Q: The target is cytochrome c prime from Gammaproteobacteria.

Target sequence: MLKKALIVSTALFAASVSAQAELFKPEDAVKYRQSLYQVMAAQAGVIGGMAKGEIDFDAAALHQRAINLSNAAGLLGETYFPETREVKASNMLAKGWEDREGMQARGKDFGEALQNLVQVSGEAGFDQAQARKAAGELFKTCKGCHDDYRKD

Starting minibinder: SDDYDDFGDYNFRRALDLMRRFMKDHKDKFKDDPPFNELLDNLEKFSKKGKPPKNEEDREEAYSLFKEFFDFMDDNIPEEDDYFLLQLWFLFMS

Computed backbone of the complex, before any changes:
């Protein structure tokens, strides 16, 4: 009961390395990014459908979809590096690259709302009303991102 | 070229198809709204090109069309349809 206390836990987080973009050719990173967004869109569609009653609500299924969305979103960061700006297949416009700080701030809001959805959807008693509220907060983060592009 | 056509083209076409379908599903509600009808007409004209944008001019036209659609949605769409915006935004950012 003792000795391993360790501690262990703290060291694991400190070892994380966040910049892995050099593992991909730019063209492959863009294809990977595009595939990630397809996965994310599919998860969000099922979550939204359950929250709105278009799909029969199932708390455990929604929780798994939120986890899937969180995992896919967590992989996005490595797909955005300067060399991908030149890739012809990319749909991201030059304006998105110029407003990178704004995009990072919107990503933070999205990530926080997604973490909340994952958390509440895993709690006992999670119901459709809570799903509608938490998913609604997640979906609102898209409006914030859009407003920056709208004003130009 | 093999490197840029498969998934980028698919995501773009899907985004465009989602926008067109949404507009058609709401056409009865907005049939007398000139901004709605102009947006729908522009989406259909752009779709008839049959190919995703391949040069900067076509990409800027596509961006302008997406921006116009999102502006319309912000002004007119109920909260319960906002997950559709998130899906579309994901495809747009890819």
């Amino acid at each position: 009961m003792l000795k391993k206390a360790l501690i262990v836990s703290t060291a694991l987080f400190a070892a994380s390395v966040s910049a892995q973009a050099e593992l991909f050719k730019p063209e492959d990173a863009v294809k990977y990014r595009q595939s990630l967004y397809q996965v994310m869109a599919a998860q969000a569609g099922v979550i939204g459908g359950m929250a709105k009653g278009e799909i029969d609500f199932d708390a455990a299924a929604l929780h798994q979809r939120a986890i899937n969305l969180s995992n896919a979103a967590g992989l996005l960061g490595e797909t955005y590096f300067p060399e991908t700006r030149e890739v012809k297949a990319s749909n991201m416009l030059a304006k998105g690259w110029e407003d990178r700080e704004g995009m990072q701030a919107r990503g933070k809001d999205f990530g926080e709302a997604l973490q909340n959805l994952v958390q509440v959807s895993g709690e006992a008693g999670f119901d459709q009303a809570q799903a509608r509220k938490a998913a609604g907060e997640l979906f609102k983060t898209c409006k914030g991102c859009h407003d920056d592009y709208r004003k130009d | 070229s093999d490197d840029y056509d498969d998934f980028g083209d698919y995501n773009f076409r899907r985004a465009l198809d989602l926008m067109r379908r949404f507009m058609k599903d709401h056409k009865d509600k907005f049939k007398d709204d000139p901004p709605f009808n102009e947006l729908l007409d522009n989406l259909e004209k752009f779709s008839k090109k049959g190919k995703p944008p391949k040069n900067e001019e076509d990409r800027e036209e596509a961006y302008s069309l997406f921006k116009e659609f999102f502006d319309f949605m912000d002004d007119n769409i109920p909260e319960e349809d906002d997950y559709f915006l998130l899906q579309l935004w994901f495809l747009f950012m890819s």

All structures and changes in binding here are computed predictions, with no measurement to confirm them.

The first mutant changes binder Arg59 to Ala and Glu80 to Gln. Arg59 grazes target Lys88, and Glu80 grazes target Lys52 and Arg132. What happens?

A: It ranks about the same, so the starting design remains the reference, the one each new mutant is built on. The binder shifts, and neither new residue keeps a steady contact. Those glancing contacts seem to contribute little.

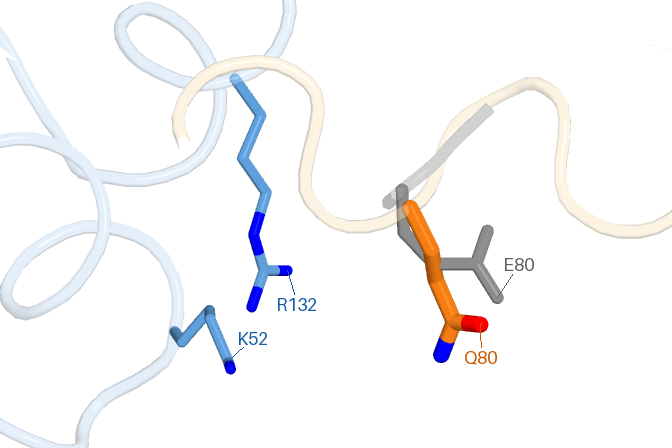
Binder Glu80 to Gln near target Lys52 and Arg132, with the old side chain gray, the new one orange and target residues blue. The close-ups each come from a single predicted structure, whose polar contacts are dashed; a bond that most other predictions lack is treated as absent in the text.

Q: What about binder Asp2 to Gln, in a loop with no lasting target contact?

A: The ranking is essentially unchanged, and Asp2 stays. Glutamine also fails to engage the target, which probably explains the indifference.

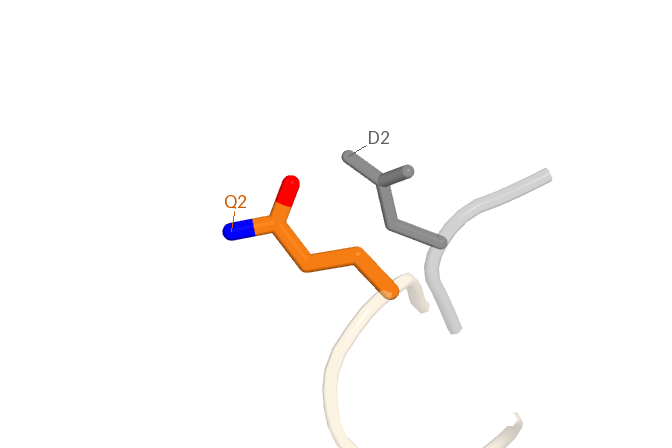
Binder Asp2 to Gln, with no target residue close enough to draw.

Q: In binder helix 4, Asp82 rests against target Phe139, and Phe92 brushes target Asn91. How do Asp82 to His and Phe92 to Met fare?

A: This mutant ranks far better and becomes the reference. In a shifted pose, binder His82 still meets target Phe139, and binder Met92 reaches target Leu93. Removing a charge beside an aromatic ring may help, as may fitting flexible methionine against leucine, but neither substitution can be credited alone.

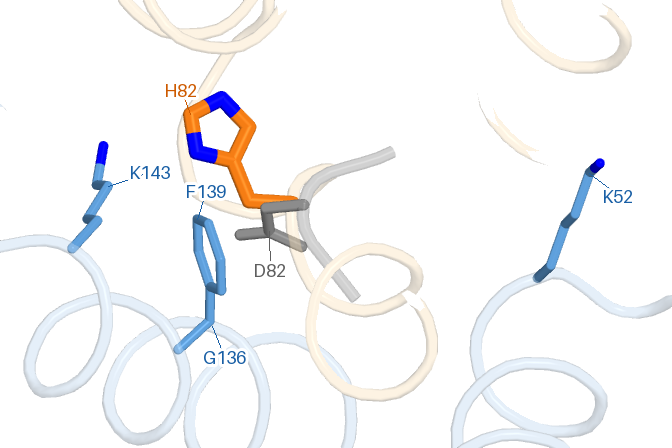
Binder Asp82 to His, with target Lys52, Gly136, Phe139 and Lys143.

Q: Binder Phe7 touches target Gln34 and Gln38, while binder Leu86 touches target Ala135, Leu138 and Phe139. What comes of Phe7 to Val with Leu86 to Val?

A: The pair is predicted to weaken binding and is dropped. Val7 keeps the same partners, while Val86 trades target Ala135 for Ala44. Valine is smaller and less favorable in helices, which could matter at either site.

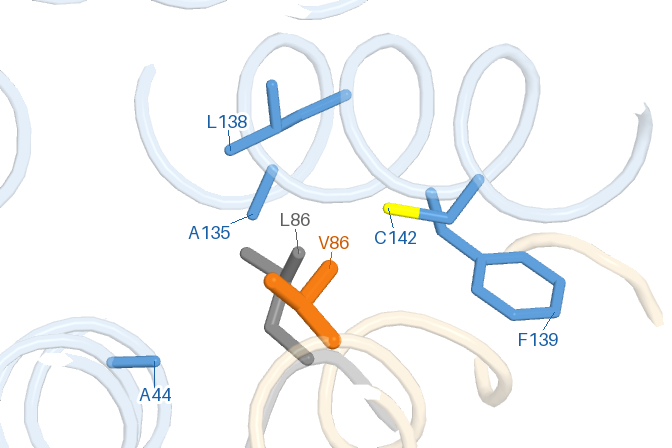
Binder Leu86 to Val, with target Ala44, Ala135, Leu138 and Phe139.

Q: And binder Arg14 to Ile with Phe70 to Trp? Arg14 skims target Gln38, and Phe70, in helix 3, leans on target Phe139.

A: That ranks far worse, so the reference holds. Ile14 still only skims Gln38, but Trp70 lies against target Cys142 and His146, and binder Trp89 loses target Phe139. The larger ring may disturb packing around Phe139, though Ile14 could share the blame.

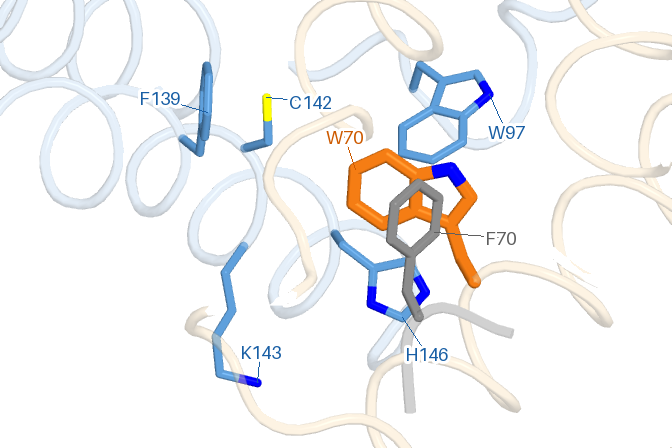
Binder Phe70 to Trp, with target Phe139, Cys142 and His146.

Q: Binder Glu80 now just grazes target Arg132. What does Glu80 to Tyr do?

A: The mutant is predicted to bind more weakly and is set aside. The tyrosine settles against Arg132, but the pose moves, and that arginine loses its salt bridge to binder Asp81 and its contact with binder Tyr83. The new contact appears to cost more than it brings.

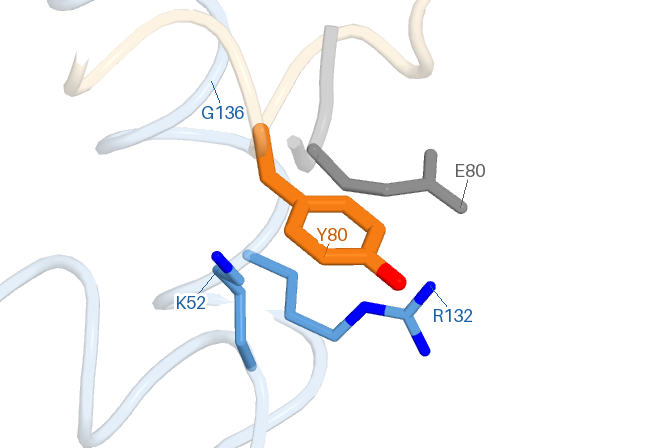
Binder Glu80 to Tyr near target Lys52, Arg132 and Gly136, with the old binder laid onto the new pose.

Q: What about binder His26 to Tyr, at a helix 1 position with no stable target contact?

A: It ranks better, and Tyr26 is carried forward. The tyrosine makes no stable contact either, so its own contacts don't explain the result. Elsewhere, binder Glu60 gains a salt bridge to target Arg100 and binder Tyr63 a hydrogen bond to target Glu101, suggesting an indirect effect.

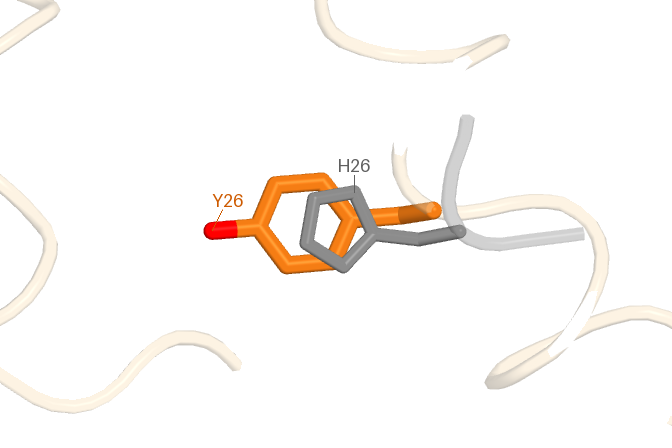
Binder His26 to Tyr, with no target residue near enough to show.

Q: Binder Leu85 touches target Phe139, and binder Phe90 sits among target residues including Tyr37, Met40, Ala41, Leu69 and Phe110. How do Leu85 to Phe and Phe90 to Gly compare?

A: They are predicted to weaken binding greatly, and neither is kept. Phe85 retains the Phe139 contact, but Gly90 scarcely reaches Tyr37 and Ala41. Emptying a hydrophobic pocket is the likeliest cause, and glycine may also loosen the helix, although the two substitutions aren't separated.

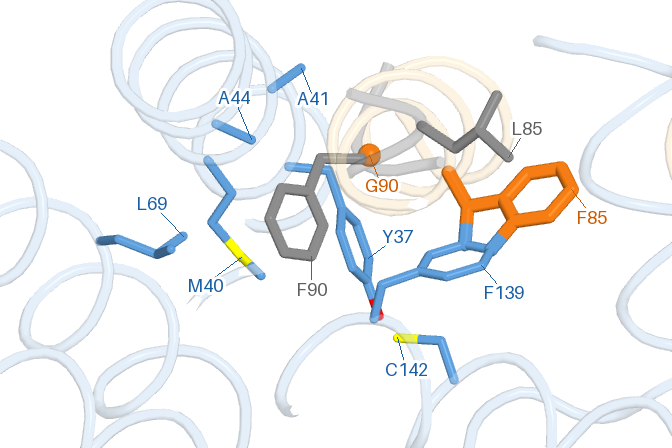
Binder Phe90 to Gly and Leu85 to Phe, with target Tyr37, Met40, Ala41, Leu69 and Phe139.

Q: Binder Glu60 has that salt bridge to target Arg100. What follows from Glu60 to Leu?

A: There is no appreciable change in rank, and the reference stands. Leu60 holds no target contact, so the bridge seems dispensable, as ion pairs exposed to water often are.

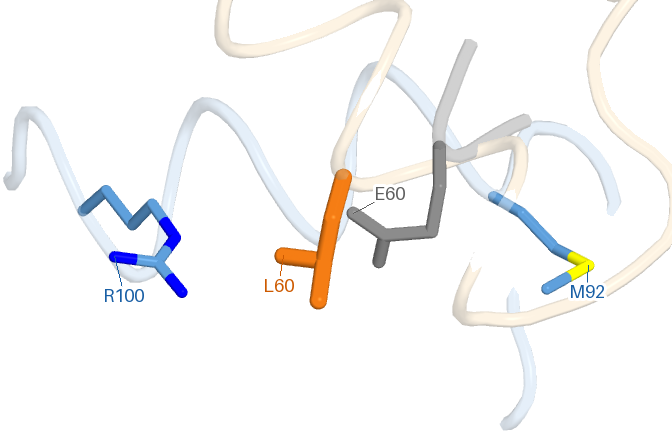
Binder Glu60 to Leu, with target Met92 and Arg100.

Q: Binder Tyr63 lies against target Gly96, Trp97 and Arg100 and hydrogen-bonds to Glu101, while binder Phe84 has no regular target partner. What about Tyr63 to Asn with Phe84 to Ile?

A: This mutant is predicted to bind more tightly and takes over as the reference. Asn63 hydrogen-bonds to the backbone of target Met92 and Ala94 and touches Leu93 and Trp97. Ile84 meets target Gly48 and Lys52. A short amide plausibly suits the target loop's backbone, while isoleucine adds nonpolar contact; either or both could be responsible.

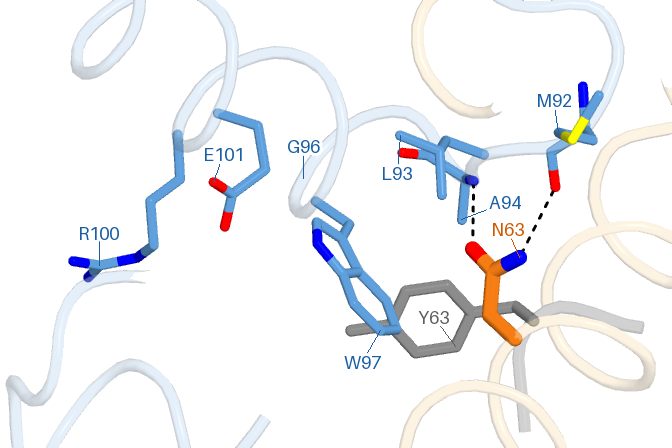
Binder Tyr63 to Asn, with target Met92, Leu93, Ala94, Trp97 and Glu101.

Q: Binder Tyr83 contacts target Ala51, Lys52, Arg132 and Ala135, and binder Leu86 contacts target Ala44, Leu138 and Phe139. How does Tyr83 to Ala with Leu86 to Met rank?

A: Far worse, so both are discarded. The binder repositions, with Ala83 touching only Phe139 and Met86 adding target Phe110 and Cys142. Losing the tyrosine's broad surface may outweigh those additions, or methionine may itself fit poorly.

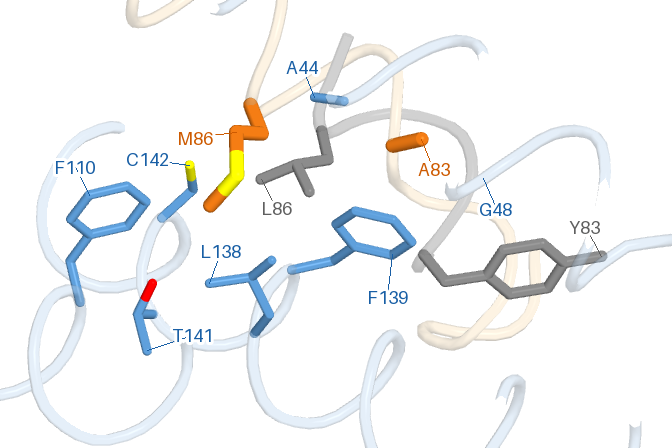
Binder Leu86 to Met and Tyr83 to Ala, with target Ala44, Phe110, Leu138, Phe139 and Cys142.

Q: Suppose binder Tyr83 to Ala comes with Phe66 to His instead? Phe66 lies against target Met92, Leu93 and Trp97.

A: Predicted binding is much weaker, and the reference is unchanged. In an altered pose, His66 leaves those partners and only brushes target Arg150, while Ala83 keeps just target Ala135. Polar histidine probably suits that hydrophobic patch poorly, on top of any cost of removing the tyrosine.

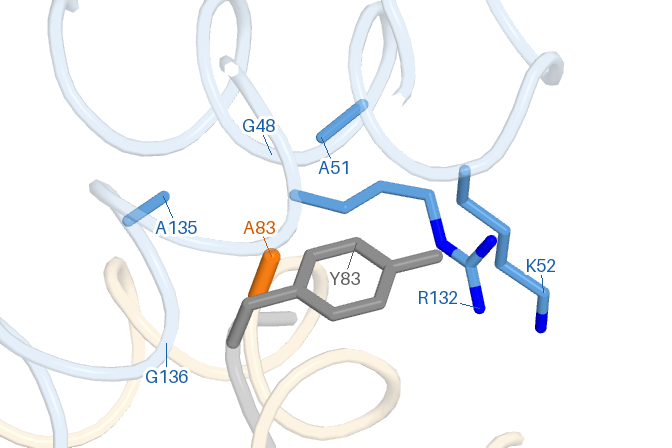
Binder Tyr83 to Ala, with target Ala51, Lys52, Arg132 and Ala135.

Q: Binder Asp74 forms salt bridges with target Lys143 and Arg150, and binder Met93 touches target Tyr37, Glu98 and Glu101. What of Asp74 to Val plus Met93 to Ala?

A: The mutant ranks worse and is not kept. The pose changes, Val74 rests against target Phe139 and Lys143, and Ala93 retains only Tyr37. From this pair alone, either the lost bridges or the shortened side chain could be the cause.

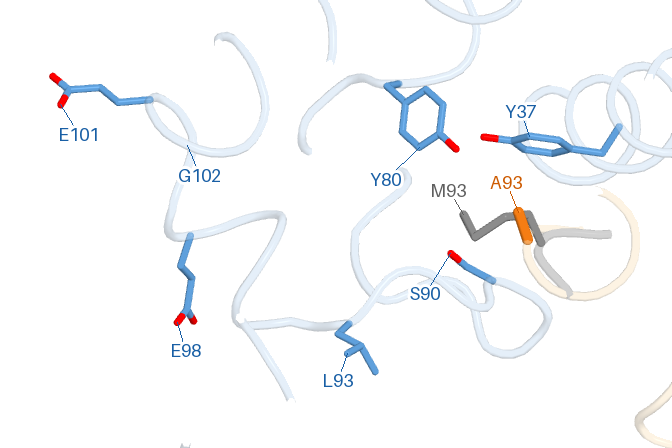
Binder Met93 to Ala, with target Tyr37, Glu98 and Glu101.

Q: And binder Asp74 to Val by itself, replacing the same bridging residue?

A: It ranks about level with the reference, which stays. Val74 again meets target Phe139 and Lys143, while binder Asp71 picks up a bridge to Lys143, perhaps compensating. This points to Met93 to Ala as the main liability in the previous pair.

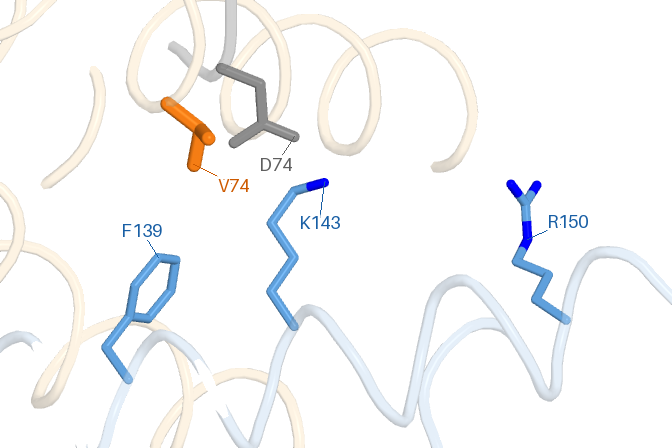
Binder Asp74 to Val, with target Phe139, Lys143 and Arg150.

Q: In the current reference, binder Phe7 has no persistent target contact. What does Phe7 to Ile give?

A: It is predicted to weaken binding, so Phe7 remains. Ile7 touches target Gln34 and nearby binder residues gain contacts, though binder Asp75 loses its bridge to target Arg150. The contacts don't readily explain this, since Asp74 to Val loses that bridge without penalty.

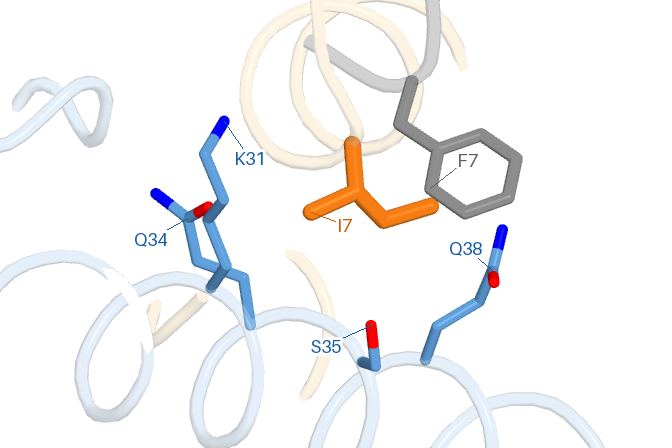
Binder Phe7 to Ile, with target Lys31, Gln34, Ser35 and Gln38.

Q: Binder Arg59 lies along target Met92, Leu93, Ala94 and the similarly charged Lys88. The binder's own Met92 touches target Met92, Leu93 and Trp97, with a backbone hydrogen bond to Ser90. What about Arg59 to Phe and Met92 to Trp in the binder?

A: Together they rank far worse and are dropped. Phe59 keeps only target Met92, and Trp92 only target Leu93. Binder Asp74 and Asp75 also lose their salt bridges. Rigid rings may follow this loop less well than flexible chains do, though each substitution's share is unknown.

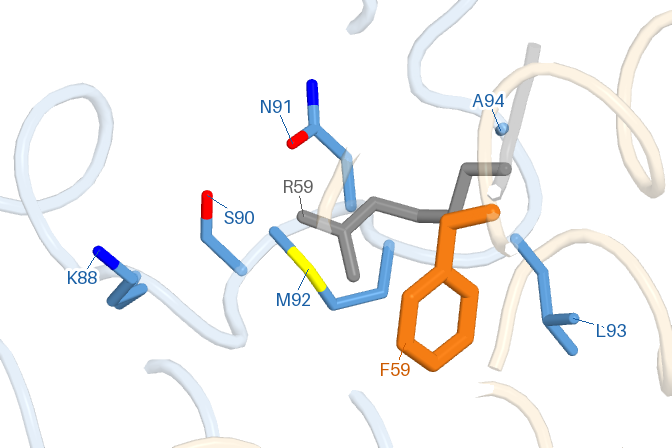
Binder Arg59 to Phe, with target Lys88, Met92, Leu93 and Ala94.

Q: What does binder Tyr83 to Ala do alone, given the tyrosine's contacts with target Ala51, Lys52, Arg132 and Ala135?

A: The mutant is predicted to bind more weakly, so Tyr83 stays. The binder shifts, and Ala83 reaches only Ala135, suggesting that the ring is useful for spanning two target helices. Both earlier pairs containing this substitution fall further, so Leu86 to Met and Phe66 to His probably carry costs of their own.

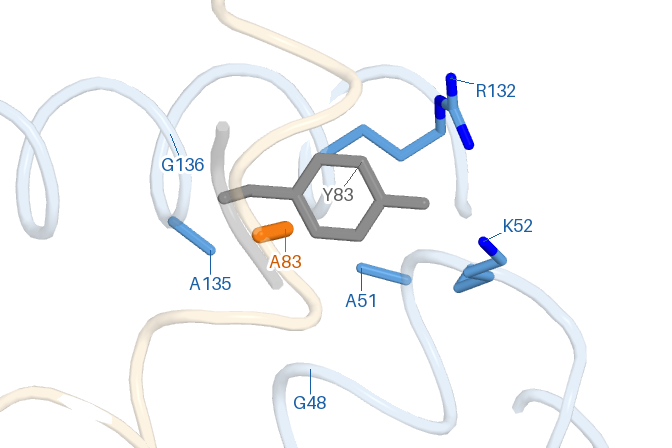
Binder Tyr83 to Ala, with target Gly48, Ala51, Lys52, Arg132 and Ala135.

Q: Binder Glu60 now only skims target Ala94, and binder Lys67 hydrogen-bonds to the backbone of target Arg150. How do Glu60 to Arg and Lys67 to His fare?

A: The ranking hardly moves, and neither is adopted. Arg60 finds no steady partner, while His67 touches target Trp97 and Arg150 and hydrogen-bonds to His146. Binder Asp74 and Asp75 lose their bridges to Arg150, so gains and losses may cancel.

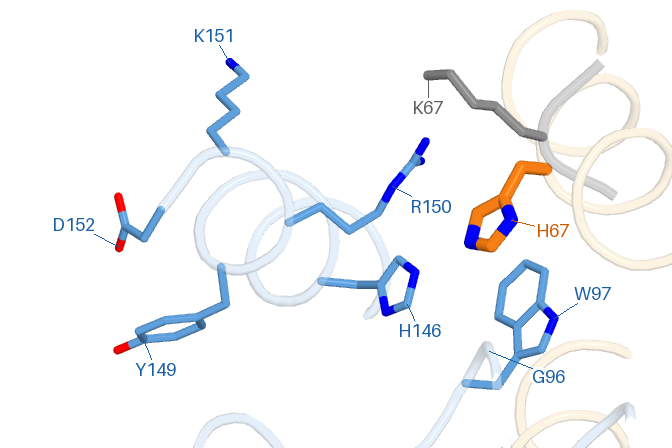
Binder Lys67 to His, with target Trp97, His146 and Arg150.

Q: Which design is best overall?

A: The one carrying His26 to Tyr, Tyr63 to Asn, Asp82 to His, Phe84 to Ile and Phe92 to Met. It ranks far better than the start, and its interface is predicted with confidence.

Final sequence: SDDYDDFGDYNFRRALDLMRRFMKDYKDKFKDDPPFNELLDNLEKFSKKGKPPKNEEDREEANSLFKEFFDFMDDNIPEEDHYILLQLWFLMMS

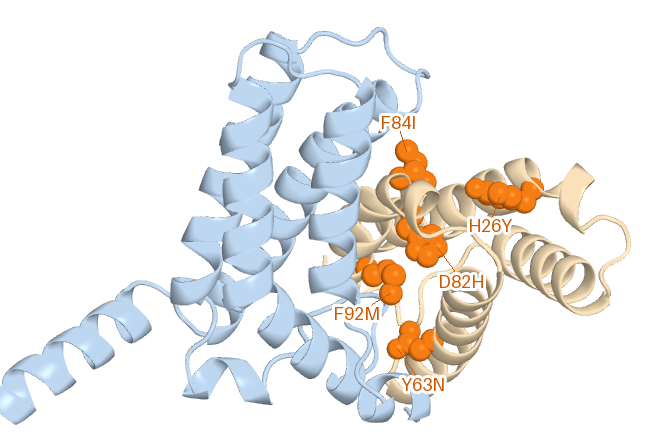
The whole final complex, with the target pale blue, the binder pale orange and side chains that differ from the start as orange spheres.

Q: What does this target want from a binder?

A: The predictions favor a largely nonpolar face on binder helix 4. That means an aromatic Phe90 in the pocket around target Met40, Leu69 and Phe110, Leu86 against target Leu138 and Phe139, a broad Tyr83 between target Lys52 and Arg132, and a long Met93 reaching target Tyr37 and Glu101. Binder His82 and Ile84 are also favored, each as part of a pair.

Around target Met92, Leu93 and Trp97, they favor the binder's hydrophobic Phe66, flexible Arg59 and Met92, and a short Asn63 that bonds to the backbone. Much of this evidence also comes from paired substitutions. Away from direct contact, binder Tyr26 and Phe7 are preferred, whereas the salt bridges from binder Glu60 and Asp74 appear replaceable.

The changes to avoid in the binder, by these predictions, are trimming the large anchoring side chains, putting a polar residue at position 66, and introducing bulky rings at 59 or 80 or tryptophan at 70 or 92.